The starting design is an 85-residue helical minibinder modelled against small ribosomal subunit protein eS17 from a Candidatus Bathyarchaeota archaeon.

Target sequence: MGKVRTELVKRISLELMERYPEAFTDDFEENKRFLIELNLDISKRLRNRVAGYITRAVKRRKALEGEVEE

Starting binder sequence: PLNFTKKEAGVIRRFGILVLLKLEGGEEVDDEAIDFYGKDIGKEVALLIIEKLKKMSREERKELMKKLLSREERYKYELVKLLNQ

Structure prediction before any mutation:
């Protein structure tokens, strides 16, 4: 029952990060607010899961980019 | 002259993106968004951003959006510069 939601969450999250590069942060509440304001046609539960995924993805990206910062 | 920390400049950038999206859609920025972002940058600054972006032409807003969405560090403060003009 939950397996399809995980793949869907990933797909939506990556599309949003690609469409709005640099609009998301490593703060869940900031990302959740931004997604609310986009008025996406998705449920509140799915939106919150997308916010969580994006937050973790941004933290991972910043860690990798910070390691190559000069 | 308005002075912002690095963190506040990031908030300004993200709020600017939101306002530009709302203006392109013919929508208004609601009070909840103003309050949320205003906690970090001040409500007067949030309102000033809205006012300045509304006065821009559609073409100018499109160019600004490209800059705000860019990953290049030189554009991080583009909206801050506009606020100080």
């Amino acid at each position: 029952m939950g397996k399809v939601r995980t793949e869907l969450v990933k797909r939506i999250s990556l599309e949003l990060m690609e469409r709005y590069p640099e609009a998301f942060t490593d703060d869940f509440e900031e990302n959740k607010r931004f997604l609310i304001e986009l008025n996406l046609d998705i449920s509140k539960r799915l939106r919150n899961r997308v916010a969580g995924y994006i937050t973790r993805a941004v933290k991972r990206r910043k860690a990798l980019e910070g390691e190559v910062e000069e | 002259p308005l002075n912002f920390t690095k963190k506040e400049a990031g908030v300004i950038r993200r709020f600017g993106i939101l306002v530009l999206l709302k203006l392109e859609g013919g929508e208004e920025v609601d009070d909840e968004a103003i309050d949320f972002y205003g906690k970090d940058i001040g409500k007067e600054v949030a309102l000033l951003i809205i006012e300045k972006l509304k006065k821009m032409s559609r073409e100018e807003r499109k160019e600004l959006m490209k800059k705000l969405l860019s990953r290049e560090e030189r554009y991080k403060y583009e909206l801050v510069k506009l606020l100080n003009q």

All structures and effects described here come from computer predictions of the interface, not from measurements.

The binder's first helix lies across a patch that mixes acidic and aromatic side chains. Its R14 and K22 form salt bridges with target E30 and E37, while I17 and L21 rest against target F34 and Y20. The second helix gathers E32, F36 and Y37 around target R33. Farther along the binder, L69 and R71 meet the target loop that carries Y20 and E22. This is the first working design, and each mutant is compared with the working design of the moment.

The first mutant carries R14->N in helix 1, where the arginine lies against target A23 and T25 and pairs with target E30. It comes out behind in the prediction, and the binder can no longer be placed reliably on the target. Asparagine is short and uncharged, so it probably cannot replace either the salt bridge or the packing of the long arginine stem. R14 stays.

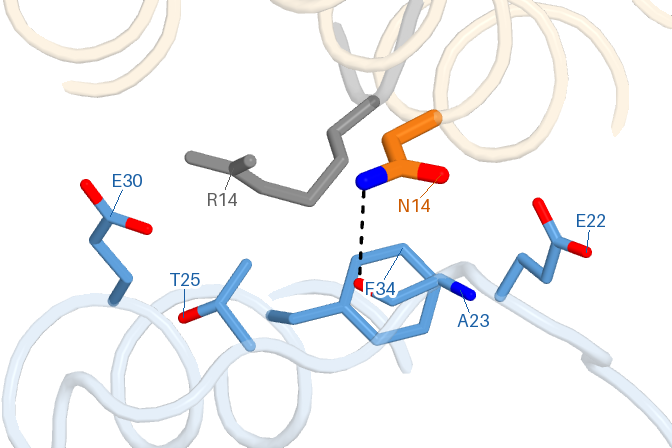
R14->N near target A23, T25 and E30, with the old side chain in gray, the new one in orange and target residues in blue. Dashes in these pictures mark polar contacts in a single prediction; the description keeps to bonds found in a majority of the models.

One turn earlier, G10->N adds a side chain where the binder makes no lasting contact with the target. The substitution is predicted to be neutral and is not kept. Binder R13 picks up a hydrogen bond to the backbone of target E22, but the asparagine itself finds no partner, which may be why it matters so little.

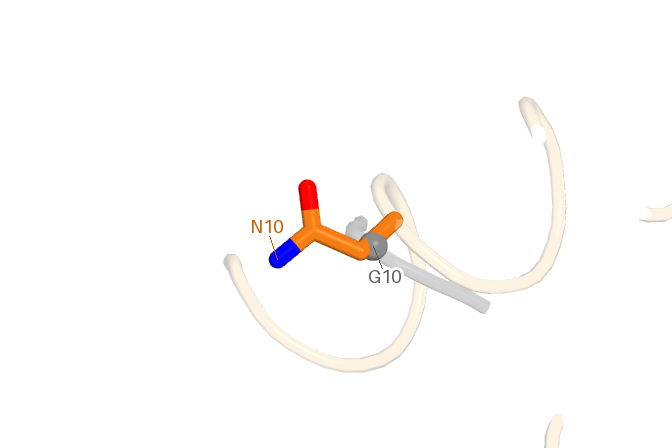
G10->N on the binder, with no target residue near enough to be drawn.

In helix 2, F36->D replaces a ring that leans on target E30 and R33. The prediction is that this is deleterious, and it yields no dependable arrangement of the complex. Aspartate gives up the broad surface of the ring and would bring a negative charge near target E30, either of which could account for the loss. The phenylalanine is retained.

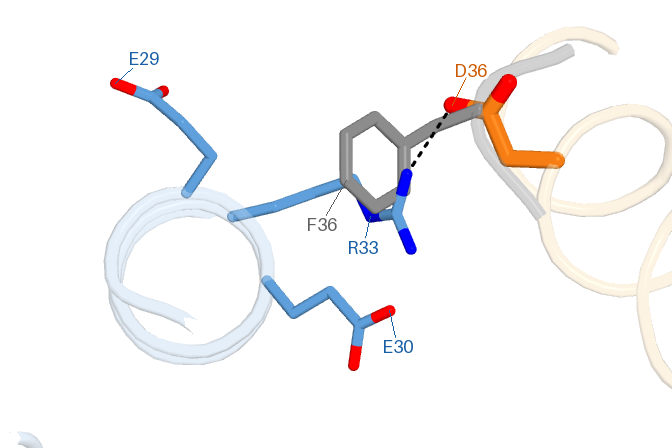
F36->D beside target E29, E30 and R33.

R71->S alters a binder loop. The arginine touches target E22 and forms a salt bridge with it, while also sitting close to the positive charge of target R61. This mutant comes out far ahead in the prediction and becomes the working design. The serine only grazes target P21. Binder R13 trades its packing on target E22 for hydrogen bonds to the backbone of P21 and E22, and binder R14 gains a contact with target F34 as I17 loses one. Relief from repulsion, perhaps with this resettling of helix 1, seems to be worth more than the salt bridge.

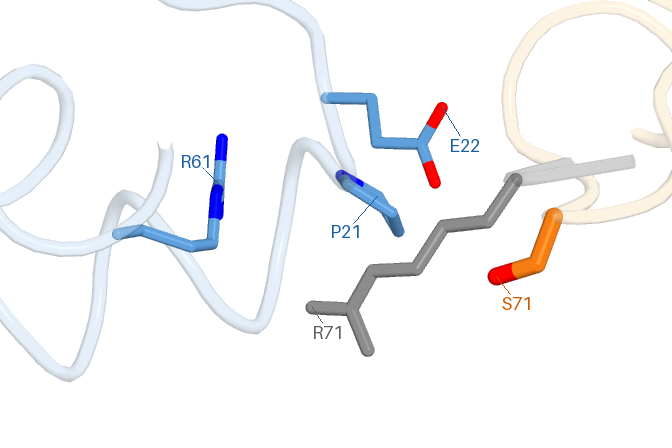
R71->S with target P21, E22 and R61.

Next, I17->L moves the branch point of a helix 1 side chain that now rests on target Y20. It is predicted to be strongly deleterious, so I17 remains. The leucine only brushes target A23 and F34. Although binder S71 gains contact with target E22, binder R13, R14 and K76 lose interactions with target P21, F34 and E22, respectively. The two side chains are equal in size, which suggests that shape is what matters here.

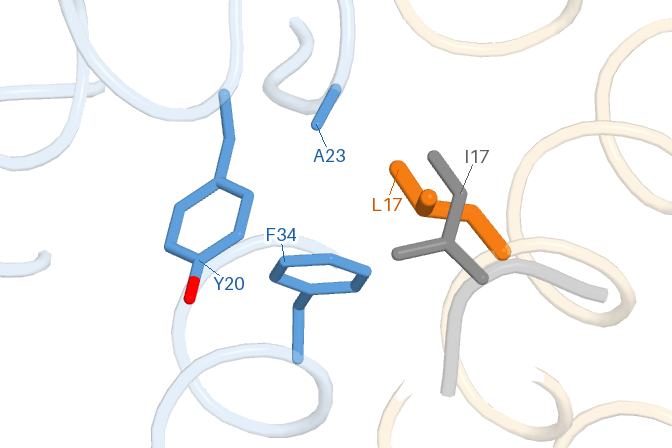
I17->L among target Y20, A23 and F34.

F36->W + K76->L enlarges the ring that covers target E30 and R33 and removes a helix 5 lysine paired with target E22. The pair falls far behind in the prediction and is dropped. The tryptophan lies on target E29 and R33, the leucine has no stable contact, and binder R13 exchanges both hydrogen bonds to the target backbone for packing on E22. The shifted ring, the missing salt bridge or both could be responsible.

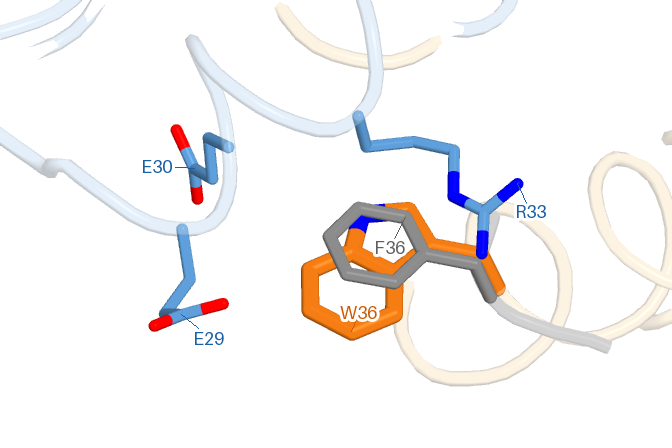
F36->W next to target E29, E30 and R33.

Another double mutant, L18->M + E32->H, changes a helix 1 leucine that sits against target F34 and E37 and a helix 2 glutamate that bridges to target R33. The predicted effect is severely deleterious, leaving the binder's position uncertain. Methionine is more flexible than leucine, and histidine lacks the negative charge that suits an arginine partner, but their shares of the loss cannot be separated. Neither is carried forward.

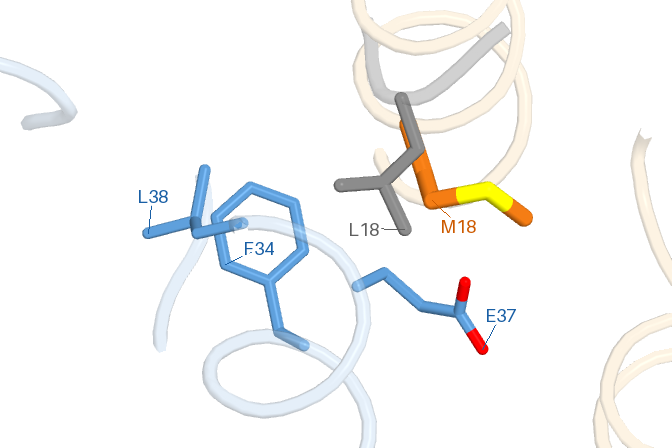
L18->M with target F34, E37 and L38.

D40->K reverses a charge in helix 2, where the aspartate lies near the similarly negative E30 of the target. The substitution is predicted to be beneficial and joins the working design. The lysine forms a salt bridge with target D27. Meanwhile binder R13 swaps its hydrogen bonds to the target backbone for packing and a salt bridge with E22, and binder R14 shifts its packing from target F34 to E30. Turning a repulsion into an attraction is the likely source of the gain.

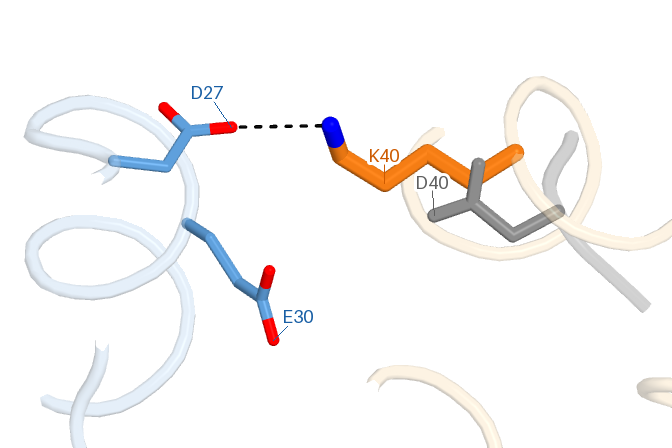
D40->K near target D27 and E30.

On the same helix, Y37->N puts a small amide in place of a ring that contacts target E30 and R33. The mutant lands well behind in the prediction, a large loss with no trustworthy model of the complex. Asparagine is presumably too small to cover the hydrocarbon stems of these charged residues as tyrosine does. The working design keeps Y37.

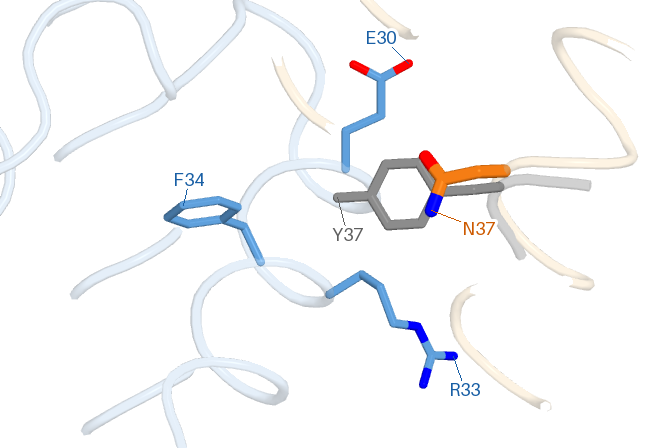
Y37->N alongside target E30, R33 and F34.

E32->I + F36->Y makes the salt-bridge partner of target R33 hydrophobic and adds a hydroxyl to the ring that now spans target E29, E30 and R33. Together they are predicted to be highly deleterious, and both are discarded. No clear binding mode emerges. Losing the charge pair is a plausible cause, though the hydroxyl may also fit poorly.

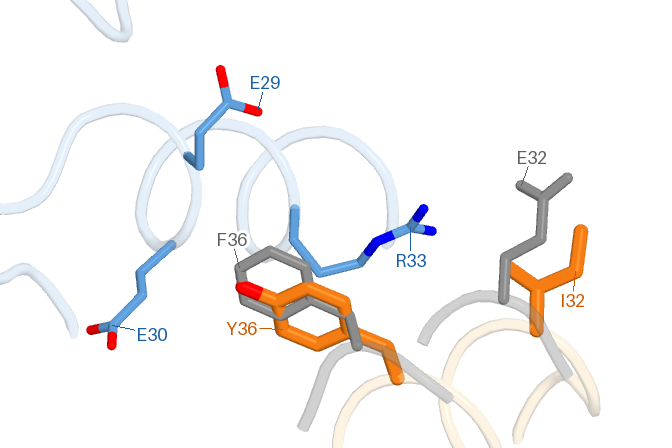
E32->I + F36->Y with target E29, E30 and R33.

Near the start of helix 1, K6->E flips the charge of a residue with no persistent target contact. It comes out behind in the prediction, and K6 stays. The glutamate has no regular partner either, so the contacts do not explain the result. One possibility is longer-range repulsion from this acidic face of the target.

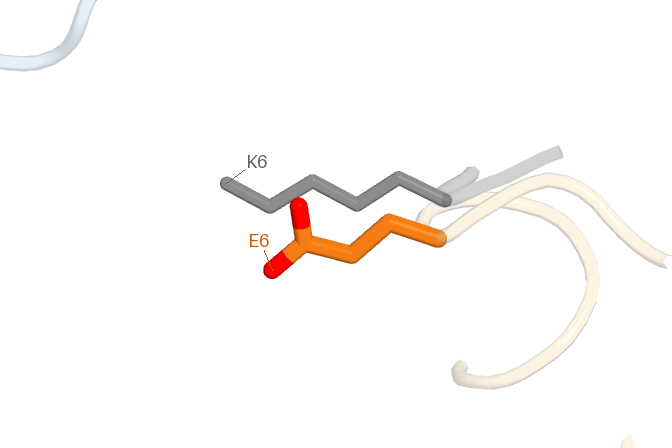
K6->E on the binder, with no target residue within drawing distance.

E32->W, made alone, sets a bulky ring where the binder's glutamate pairs with target R33. The prediction puts this mutant far behind and cannot settle on how it docks, so E32 is kept. All three mutants that replace this glutamate fare badly, which is consistent with a need for its negative charge. Only this one isolates the position, however, and the bulk of tryptophan could contribute.

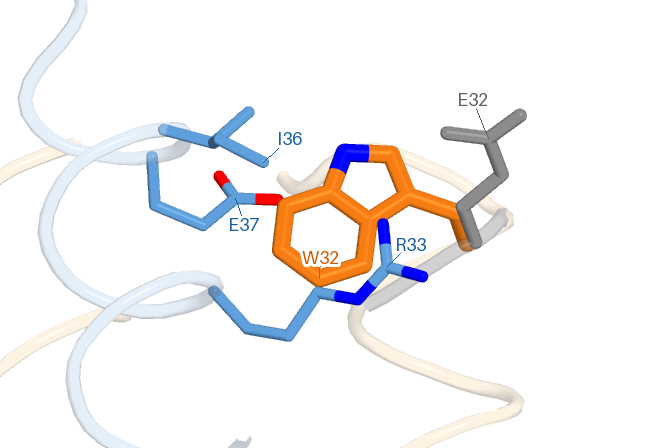
E32->W near target R33, I36 and E37.

L21->I + D30->S combines changes in helix 1 and the loop after it. The leucine contacts target Y20 and F34, and the aspartate presses against target E37, another acid. This mutant is predicted to be strongly beneficial and takes over as the working design. The isoleucine keeps both aromatic contacts and adds target L38. The serine hydrogen bonds to target E37 through both backbone and side chain, while binder K22 now lies against that glutamate without its salt bridge. Fuller hydrophobic packing and relief of charge repulsion may both help, but neither substitution is tested alone.

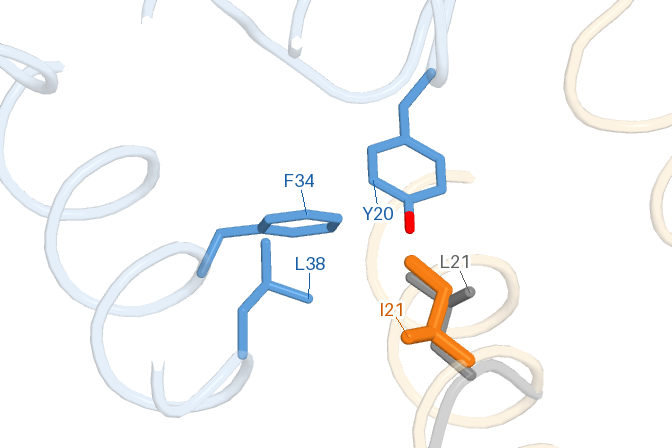
L21->I among target Y20, F34 and L38.

S70->M lengthens a binder loop residue that makes only glancing contact with target E22. The mutant comes out level in the prediction and is not adopted. Methionine touches the same glutamate just as lightly, suggesting that this position offers a longer side chain little to hold on to.

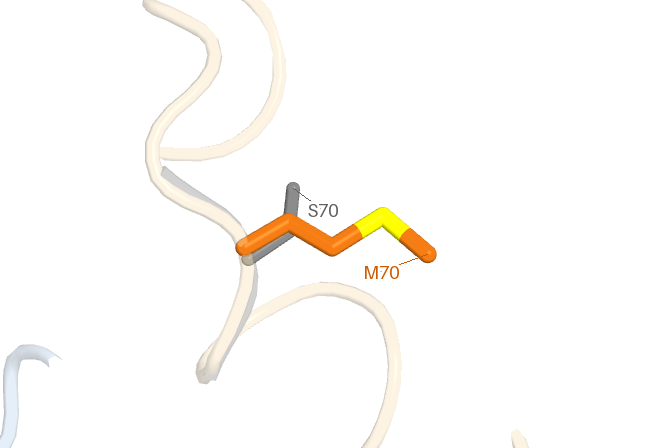
S70->M on the binder, with no target residue close enough to appear.

Its neighbor in helix 4 is changed by L69->W, at a spot where the leucine rests on target Y20 and P21. A large deleterious effect is predicted, and the substitution is rejected. Tryptophan touches the same two residues, so the contacts give no direct explanation. The larger ring may be hard to fit without disturbing how the binder sits.

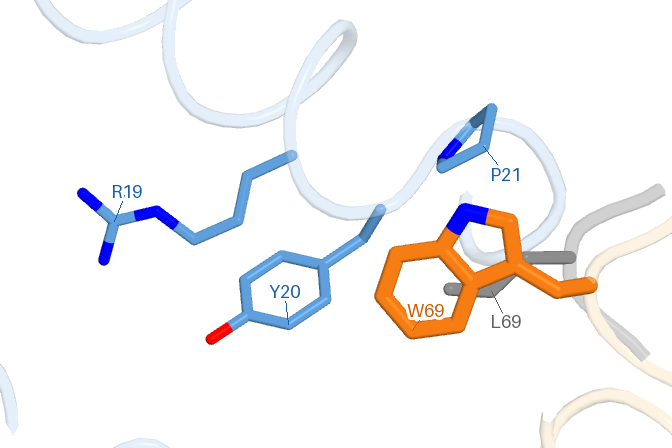
L69->W beside target R19, Y20 and P21.

L69->N exchanges that same leucine, still against target Y20 and P21, for a polar residue of similar size. This is predicted to be neutral, and the working design keeps L69. The asparagine holds on to target P21 but loses Y20, while binder I17 gains contact with target E22. Taken with the tryptophan result, this suggests that the position is more sensitive to bulk than to polarity.

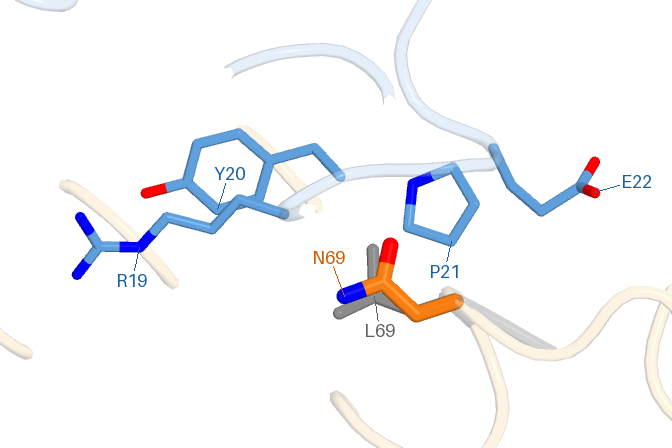
L69->N with target R19, Y20, P21 and E22.

The best design overall carries L21->I + D30->S + D40->K + R71->S. It comes out far ahead of the starting design in the prediction, with a confidently modelled interface.

Final binder sequence: PLNFTKKEAGVIRRFGILVLIKLEGGEEVSDEAIDFYGKKIGKEVALLIIEKLKKMSREERKELMKKLLSSEERYKYELVKLLNQ

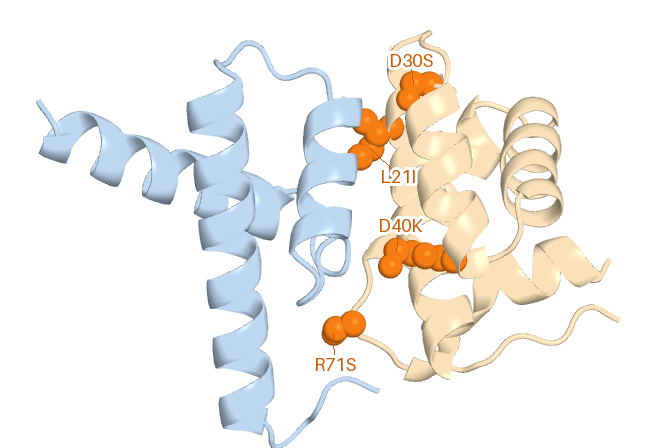
The final complex, with the target in pale blue, the binder in pale orange and the side chains that differ from the start as orange spheres.

Against this target, the predictions favor a closely fitted hydrophobic center, with binder I17, L18 and I21 around target F34 and I21 also reaching target Y20 and L38. Shape appears to count, since even leucine is a poor substitute at position 17. Beside this center, they favor the aromatic rings of binder F36 and Y37 over the target helix that bears E29, E30 and R33. Small polar residues do poorly at both positions.

Around these contacts, the predictions favor complementary charges: binder R14 for target E30, K40 for target D27 and, though it is never varied, R13 for target E22. Lysine is preferred to glutamate at binder position 6, which touches target E70 in the final model. Binder E32 is also worth keeping, even though its salt bridge with target R33 is not among the final contacts. Small neutral serine suits position 71 and, in combination with I21, position 30. The things to avoid are a bulky ring at binder position 69 and like charges facing each other, since every mutant that comes out ahead removes such a pairing, at target R61, E30 or E37.